Side-chain substitutions in a minibinder directed at a LytTR-type domain

The target was an HTH LytTR-type domain-containing protein from Draconibacterium, possibly represented here by a single domain. The binder was an 80-residue minibinder.

Target sequence: MQRIIITTARYSELVNTQTIVYCKAEGSYTRLVLENNKQILISRNLSWLENFIESSLFIRPHRSFLVNLGYINRVFVNEGKIGLTKGVDIPVSRYKSKQVLEALHKFCLE

Starting binder sequence: MIALSDLPIPEPVRRAVEEVFREYGADPDALQVSSSEKERAPRIGGLRAYAEYEGDDPVALYVLDANDEPVLTVAFEPPQ

This is the structural model for those sequences.
Amino acid sequence: MQRIIITTARYSELVNTQTIVYCKAEGSYTRLVLENNKQILISRNLSWLENFIESSLFIRPHRSFLVNLGYINRVFVNEGKIGLTKGVDIPVSRYKSKQVLEALHKFCLE
Amino acid sequence: MIALSDLPIPEPVRRAVEEVFREYGADPDALQVSSSEKERAPRIGGLRAYAEYEGDDPVALYVLDANDEPVLTVAFEPPQ
Repeated sequence: MQRIIITTARYSELVNTQTIVYCKAEGSYTRLVLENNKQILISRNLSWLENFIESSLFIRPHRSFLVNLGYINRVFVNEGKIGLTKGVDIPVSRYKSKQVLEALHKFCLE
Repeated sequence: MIALSDLPIPEPVRRAVEEVFREYGADPDALQVSSSEKERAPRIGGLRAYAEYEGDDPVALYVLDANDEPVLTVAFEPPQ
């Protein structure tokens, strides 16, 4: 079970990566959306975070989103999007569709 | 206390706070941000917010639910 450390001015928060539902790019910031309606905003871009986590649990279906495979409920094949457990729809770049499906097949069948 | 619009924070931070308050059915234009957890800003939508300062500069921001549990934490410093 992988944990990451997120440091604020007063403390370091230990975050289990399995509790991260998805991450959204917001310019030079990244928003981490966790379980239980919790969010963390960090001053690192999404590409940095993707490399920092370095986990096959996550996939990058779009330049603005990093998604935990365990929270994907639906794939909308003809609409280029995936649906998450919280009712959030994430776009899938047309060049990423095959990679997303392959990752889900490995995750779900294993 | 200071209005969210007057808080000297980056726009992605301001937008993230606004989005959380809207998710709880609150108008972020009415939000007053206190300068410590102990200074109780009025709640809107069941939420309140406070910032921590070093001098005049905000260095962290927290949005708390009705149980004073964080629902948004803003880290102005890079992760380690």

The site centred on the target strand running through Gln39, Ile40, Leu41 and Ile42. Around it lay the target's Glu26, Tyr29 and Arg31, the loop from Thr8 to Tyr11, and Ser43, Arg44 and Trp48. In the starting design, the binder's third strand paired with the central target strand, its first helix lay against Tyr29 and Leu41, and its C-terminal loop reached Trp48.

All structures were computer models, and the effects on binding were predicted from them, not measured. Each round tested one substitution in the reference, the best design up to that point. Substituted positions always belong to the binder.

(1) Leu61Val altered a second-strand residue that had no consistent contact with the target. Carrying it, the binder was predicted to attach much less firmly. No reliable bound arrangement emerged. Target contacts did not explain the loss, although the shorter side chain may have supported the binder's own fold less well.

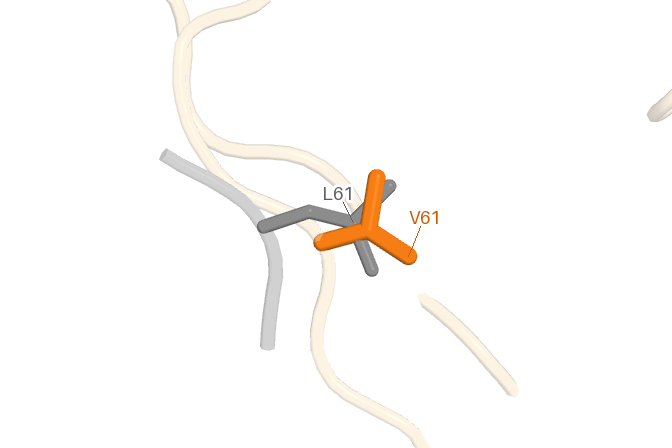
Leu61Val, with no target residue near enough to draw; in the close-ups the old side chain is gray, the new one orange and target residues blue. Throughout, dashed lines are the polar contacts of just the one model drawn; a bond that most other predictions lack is treated as absent in the text.

(2) Tyr62Lys replaced a second-strand tyrosine that hydrogen-bonded to the target's Thr8 and rested against its Tyr11. Introducing it sharply lowered the predicted affinity. The model could not place the variant with confidence. A positive charge may have been unwelcome in a partly nonpolar position near the target's Arg10.

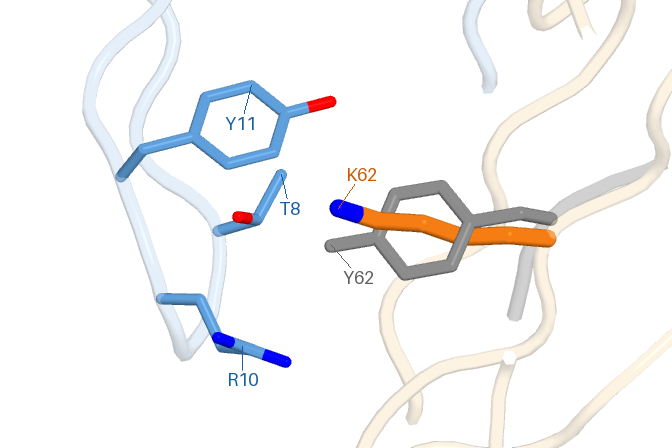
Tyr62Lys laid onto the reference pose, with target Thr8, Arg10 and Tyr11.

(3) Val13Leu enlarged a first-helix residue that lay against the target's Tyr29 and Leu41. The predicted result was a loss of binding. Leucine kept both partners, so the contacts offered no clear explanation; the compact, branched valine perhaps fitted the space better.

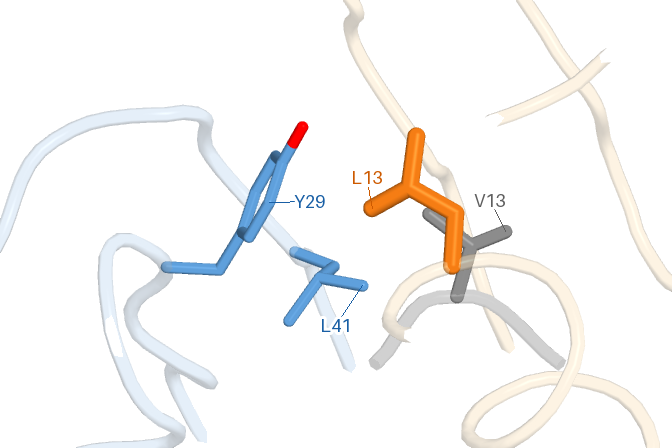
Val13Leu beside target Tyr29 and Leu41.

(4) Leu72Trp changed a third-strand residue in contact with the target's Gln39. After it, the binder showed a large predicted loss in affinity relative to the reference. No dependable complex was obtained, plausibly because the bulky indole could not fit where the two strands met.

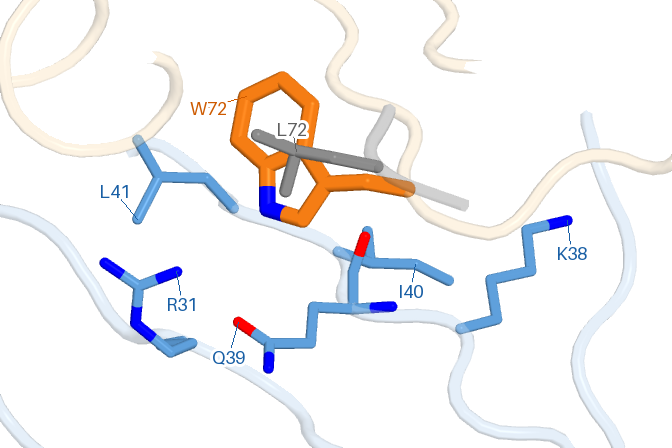
Leu72Trp with target Arg31 and Lys38 to Leu41.

(5) Val59Ile added a carbon to a second-strand residue that grazed the target's Ala9. The variant was expected to attach about as firmly as the reference, which was retained. Isoleucine made fuller contact with Ala9, but so small a nonpolar patch apparently had little to offer.

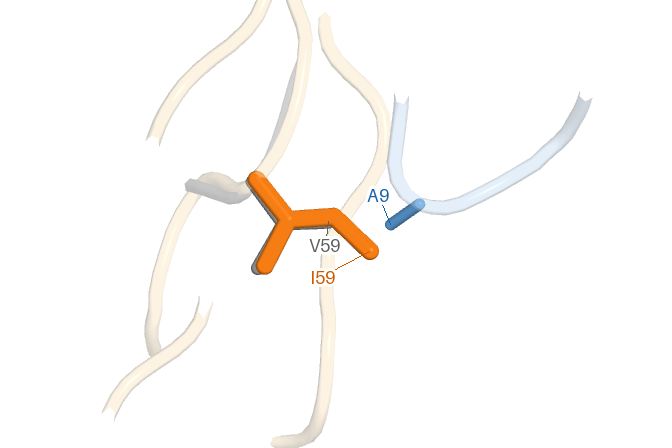
Val59Ile next to target Ala9.

(6) Val71Phe affected a third-strand residue whose main chain hydrogen-bonded to that of the target's Gln39. This substitution greatly lowered the computed affinity, and the binding mode became uncertain. Phenylalanine has the same backbone groups as valine, so its ring probably interfered with the close approach that strand pairing requires.

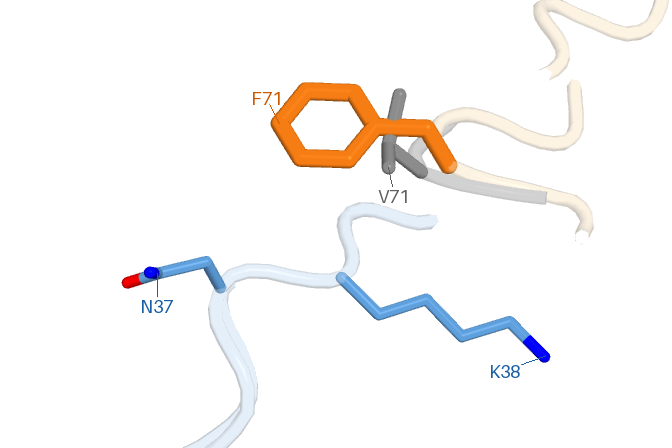
Val71Phe near target Asn37 and Lys38.

(7) Val13Glu put an acidic group at the helix position touching the target's Tyr29 and Leu41. The modelled outcome was weaker binding. Glu13 kept only Leu41, and binder Pro10 also lost Tyr29. New hydrogen bonds from the backbones of binder Pro12 and Ala75 to target Tyr29 and Ser43, respectively, did not compensate. Together with round 3, this suggested that the patch preferred a short hydrophobic side chain.

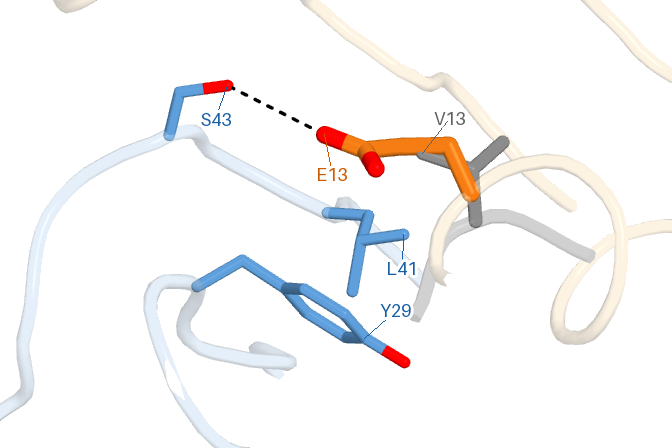
Val13Glu with target Tyr29, Leu41 and Ser43.

(8) Tyr62Leu substituted an aliphatic side chain for the tyrosine that met the target's Thr8 and Tyr11. The binder showed a large predicted gain in affinity, and this variant became the reference. Leu62 lacked the hydrogen bond and only brushed Tyr11, so its own contacts did not account for the gain. A smaller, uncharged residue may have let the binder settle more closely, avoiding both the bulk of tyrosine and the charge of lysine.

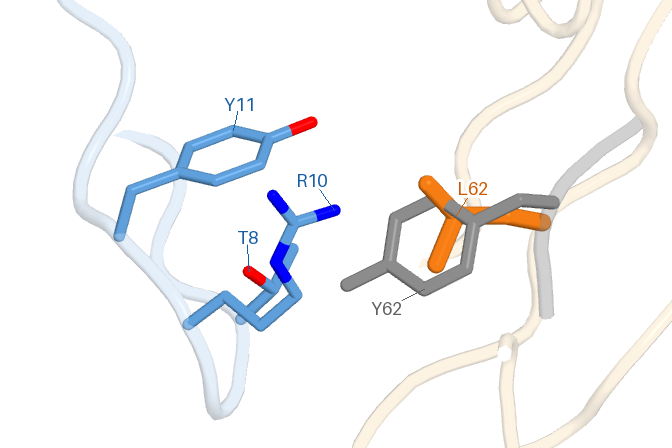
Tyr62Leu with target Thr8, Arg10 and Tyr11.

(9) Pro12Met changed a first-helix proline that, in the new reference, rested on the target's Glu26. Carrying it, the binder was predicted to attach with about equal firmness, and proline was kept. Methionine lay against the target's Gly27 and Tyr29 instead, apparently trading one modest contact surface for another.

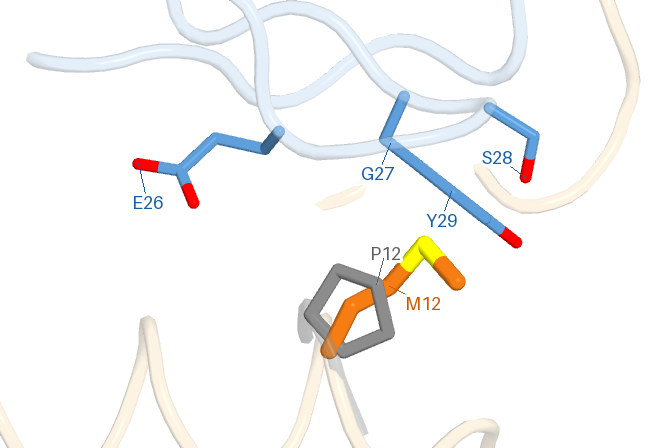
Pro12Met beside target Glu26, Gly27, Ser28 and Tyr29.

(10) Val20Pro replaced a first-helix residue in marginal contact with the target's Gln39. Introducing it lowered the predicted affinity. Pro20 had no stable partner, and binder Pro12 and Pro78 lost their contacts with target Glu26 and Ser43, although new hydrogen bonds formed elsewhere. Proline lacks the amide hydrogen needed within a helix and probably distorted this one.

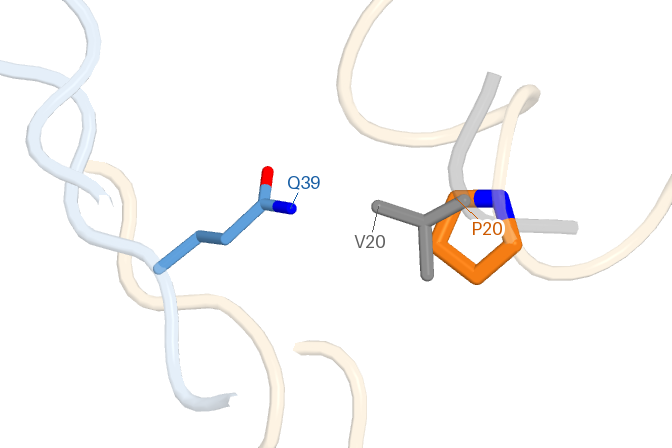
Val20Pro near target Gln39.

(11) Ala16Arg lengthened a first-helix residue that only just reached the target's Leu41. The computed result was a loss of binding. Arg16 formed a salt bridge with the target's Glu26, hydrogen-bonded to its Gln39 and lay against its Arg31 and Leu41. However, this brought two positive charges together, and binder Glu19 lost its salt bridge to Arg31. Repulsion and crowding may have outweighed the added contacts.

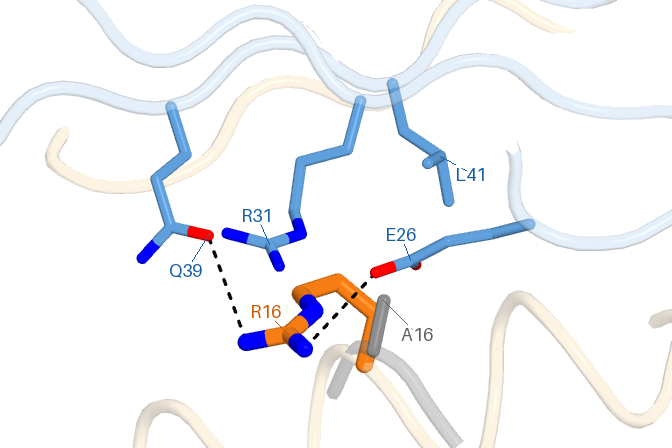
Ala16Arg among target Glu26, Arg31, Gln39 and Leu41.

(12) Thr73Trp altered the third-strand residue whose backbone paired with the target's Gln39 and Leu41. After it, predicted affinity fell far below that of the reference. The variant had no trustworthy docked position. As at positions 71 and 72, an aromatic ring seemed too large for the junction between the strands.

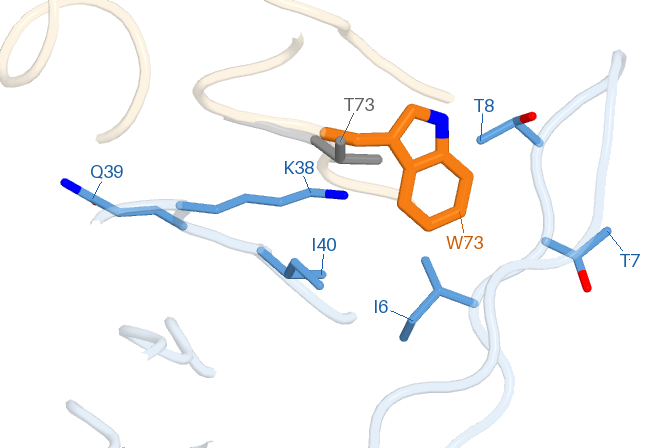
Thr73Trp laid onto the reference pose, with target Ile6 to Thr8 and Lys38 to Ile40.

(13) Pro79Glu changed a C-terminal loop residue that nestled against the target's Ile4, Ile42, Arg44 and Trp48 and made a backbone hydrogen bond to Arg44. The variant was expected to attach much less firmly. Glu79 held no lasting contact, and binder Pro78 and Pro12 lost target Ser43 and Glu26. Despite the nearby arginine, this largely hydrophobic patch appeared to suit a rigid nonpolar ring better than a flexible acid.

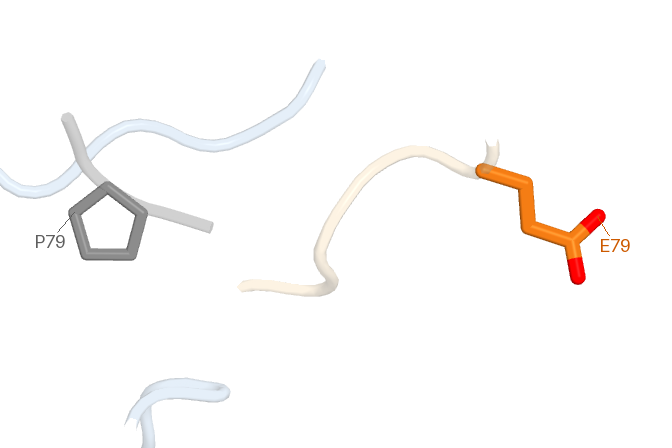
Pro79Glu, with the old binder laid onto the new pose and no target residue near enough to draw.

(14) Ala16Val placed a branched side chain at the helix position that skimmed the target's Leu41. Introducing it raised the predicted affinity, and the substitution was carried forward. Val16 lay against the target's Glu26, Arg31 and Leu41, while binder Glu52 gained a hydrogen bond to target Thr8 and binder Thr73 met target Ile40. Binder Glu19 again lost its salt bridge, so that loss alone was unlikely to explain round 11. Valine probably filled space left by alanine without arginine's length or charge.

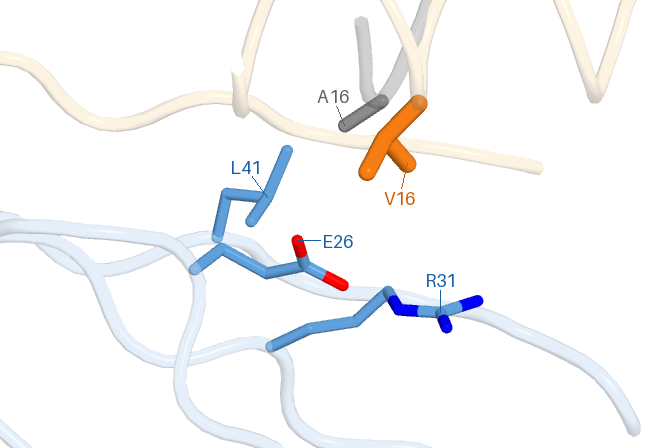
Ala16Val against target Glu26, Arg31 and Leu41.

(15) Leu72Asn introduced a polar group at the third-strand position that now touched the target's Gln39 and Leu41. The predicted result was a severe loss of binding, with no well-defined complex. Asparagine offers little nonpolar surface and is poorly suited to strands. Taken with round 4, this implied a need for a hydrophobic residue of moderate size.

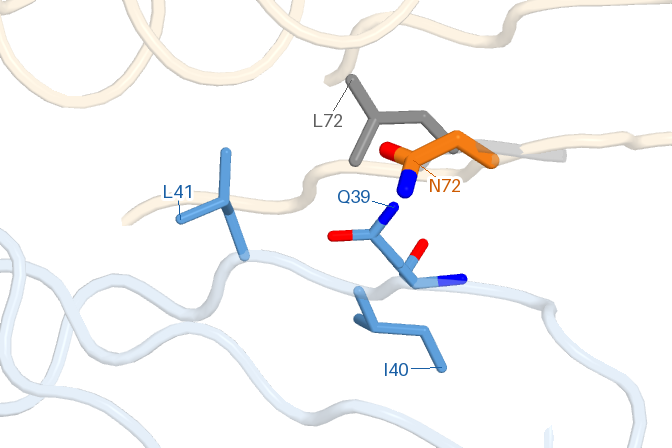
Leu72Asn laid onto the reference pose, with target Gln39, Ile40 and Leu41.

(16) Tyr53Trp enlarged a first-strand residue that scarcely reached the target's Ala9. The variant showed approximate parity with the reference in predicted affinity and was not adopted. Trp53 made no persistent target contact, suggesting a peripheral position. Elsewhere, binder Glu19 regained its salt bridge to target Arg31 and binder Glu52 lost its hydrogen bond to target Thr8, among other shifts with no evident net effect.

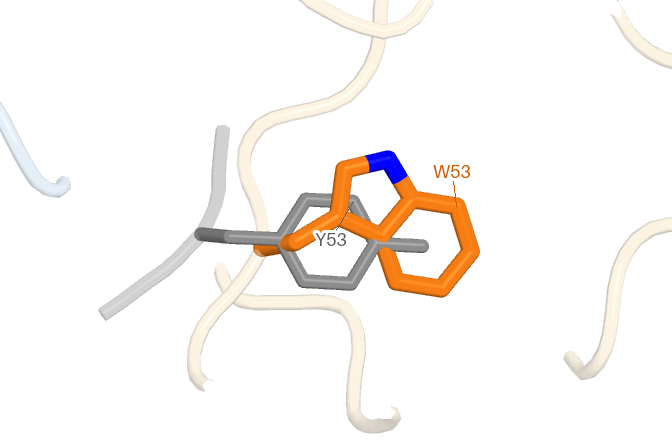
Tyr53Trp, with no target residue near enough to draw.

(17) Phe76Gln replaced a loop residue lightly touching the target's Tyr29 and Ser43. Carrying it, the binder was predicted to attach less firmly. Gln76 retained only a faint contact with Ser43. Binder Glu52 lost its hydrogen bonds to target Thr8 and Ala9, and binder Ala60 lost Thr8, although polar contacts formed along the first helix. The phenyl ring may have helped to position the binder more than its sparse target contacts suggested.

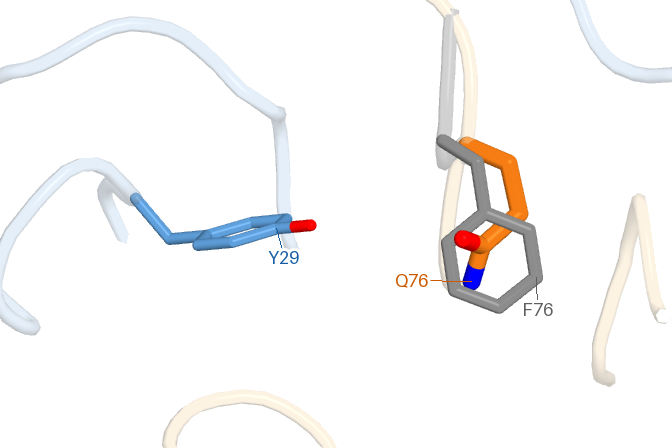
Phe76Gln near target Tyr29.

(18) Val59Ile was tested again, now that the valine sat fully against the target's Ala9. It left the computed affinity essentially unchanged, and the reference stood. Isoleucine kept the Ala9 contact, with shifts elsewhere resembling those of round 16. The extra carbon again appeared to add nothing useful.

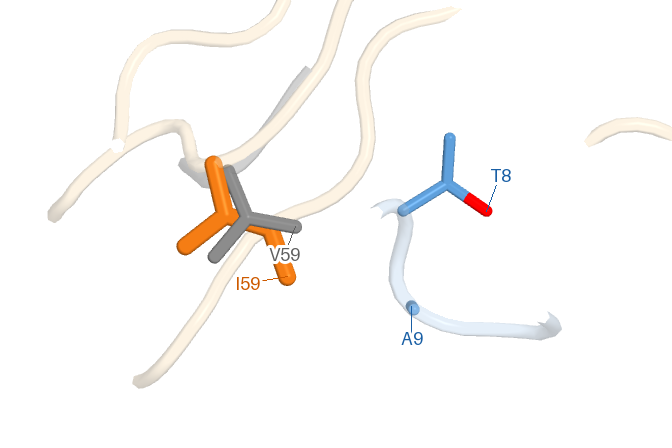
Val59Ile with target Thr8 and Ala9.

The best design overall was Ala16Val/Tyr62Leu. Its interface was modelled with confidence, and it was predicted to bind far better than the starting design.

Final binder sequence: MIALSDLPIPEPVRRVVEEVFREYGADPDALQVSSSEKERAPRIGGLRAYAEYEGDDPVALLVLDANDEPVLTVAFEPPQ

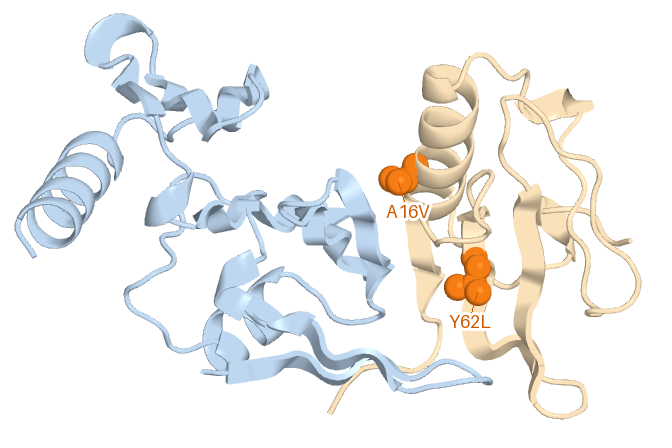
The final complex, with the target pale blue, the binder pale orange and the side chains that differ from the start shown as orange spheres.

The predictions favored a binder whose residues 71 to 75 paired with the target's backbone at Gln39 and Leu41, with Val71, Leu72 and Thr73 preserved. Aromatic residues at any of those three positions, or asparagine at 72, were strongly disfavored. On the helix, they favored compact valines at 13 and 16 to cover the target's Leu41 and its neighbours, in preference to longer or charged side chains, and no proline at 20. Binder Pro79 provided a further anchor against the target's Ile4, Ile42, Arg44 and Trp48, where glutamate was not tolerated.

Leucine was preferred at binder positions 61 and 62 and phenylalanine at 76, despite little direct contact, whereas positions 12, 53 and 59 accepted the nonpolar alternatives tried. Binder Glu37 and Glu52 formed salt bridges with the target's Arg10, but their importance was untested. Overall, the predictions favored close-fitting nonpolar side chains around an undisturbed strand pair over added bulk or charge.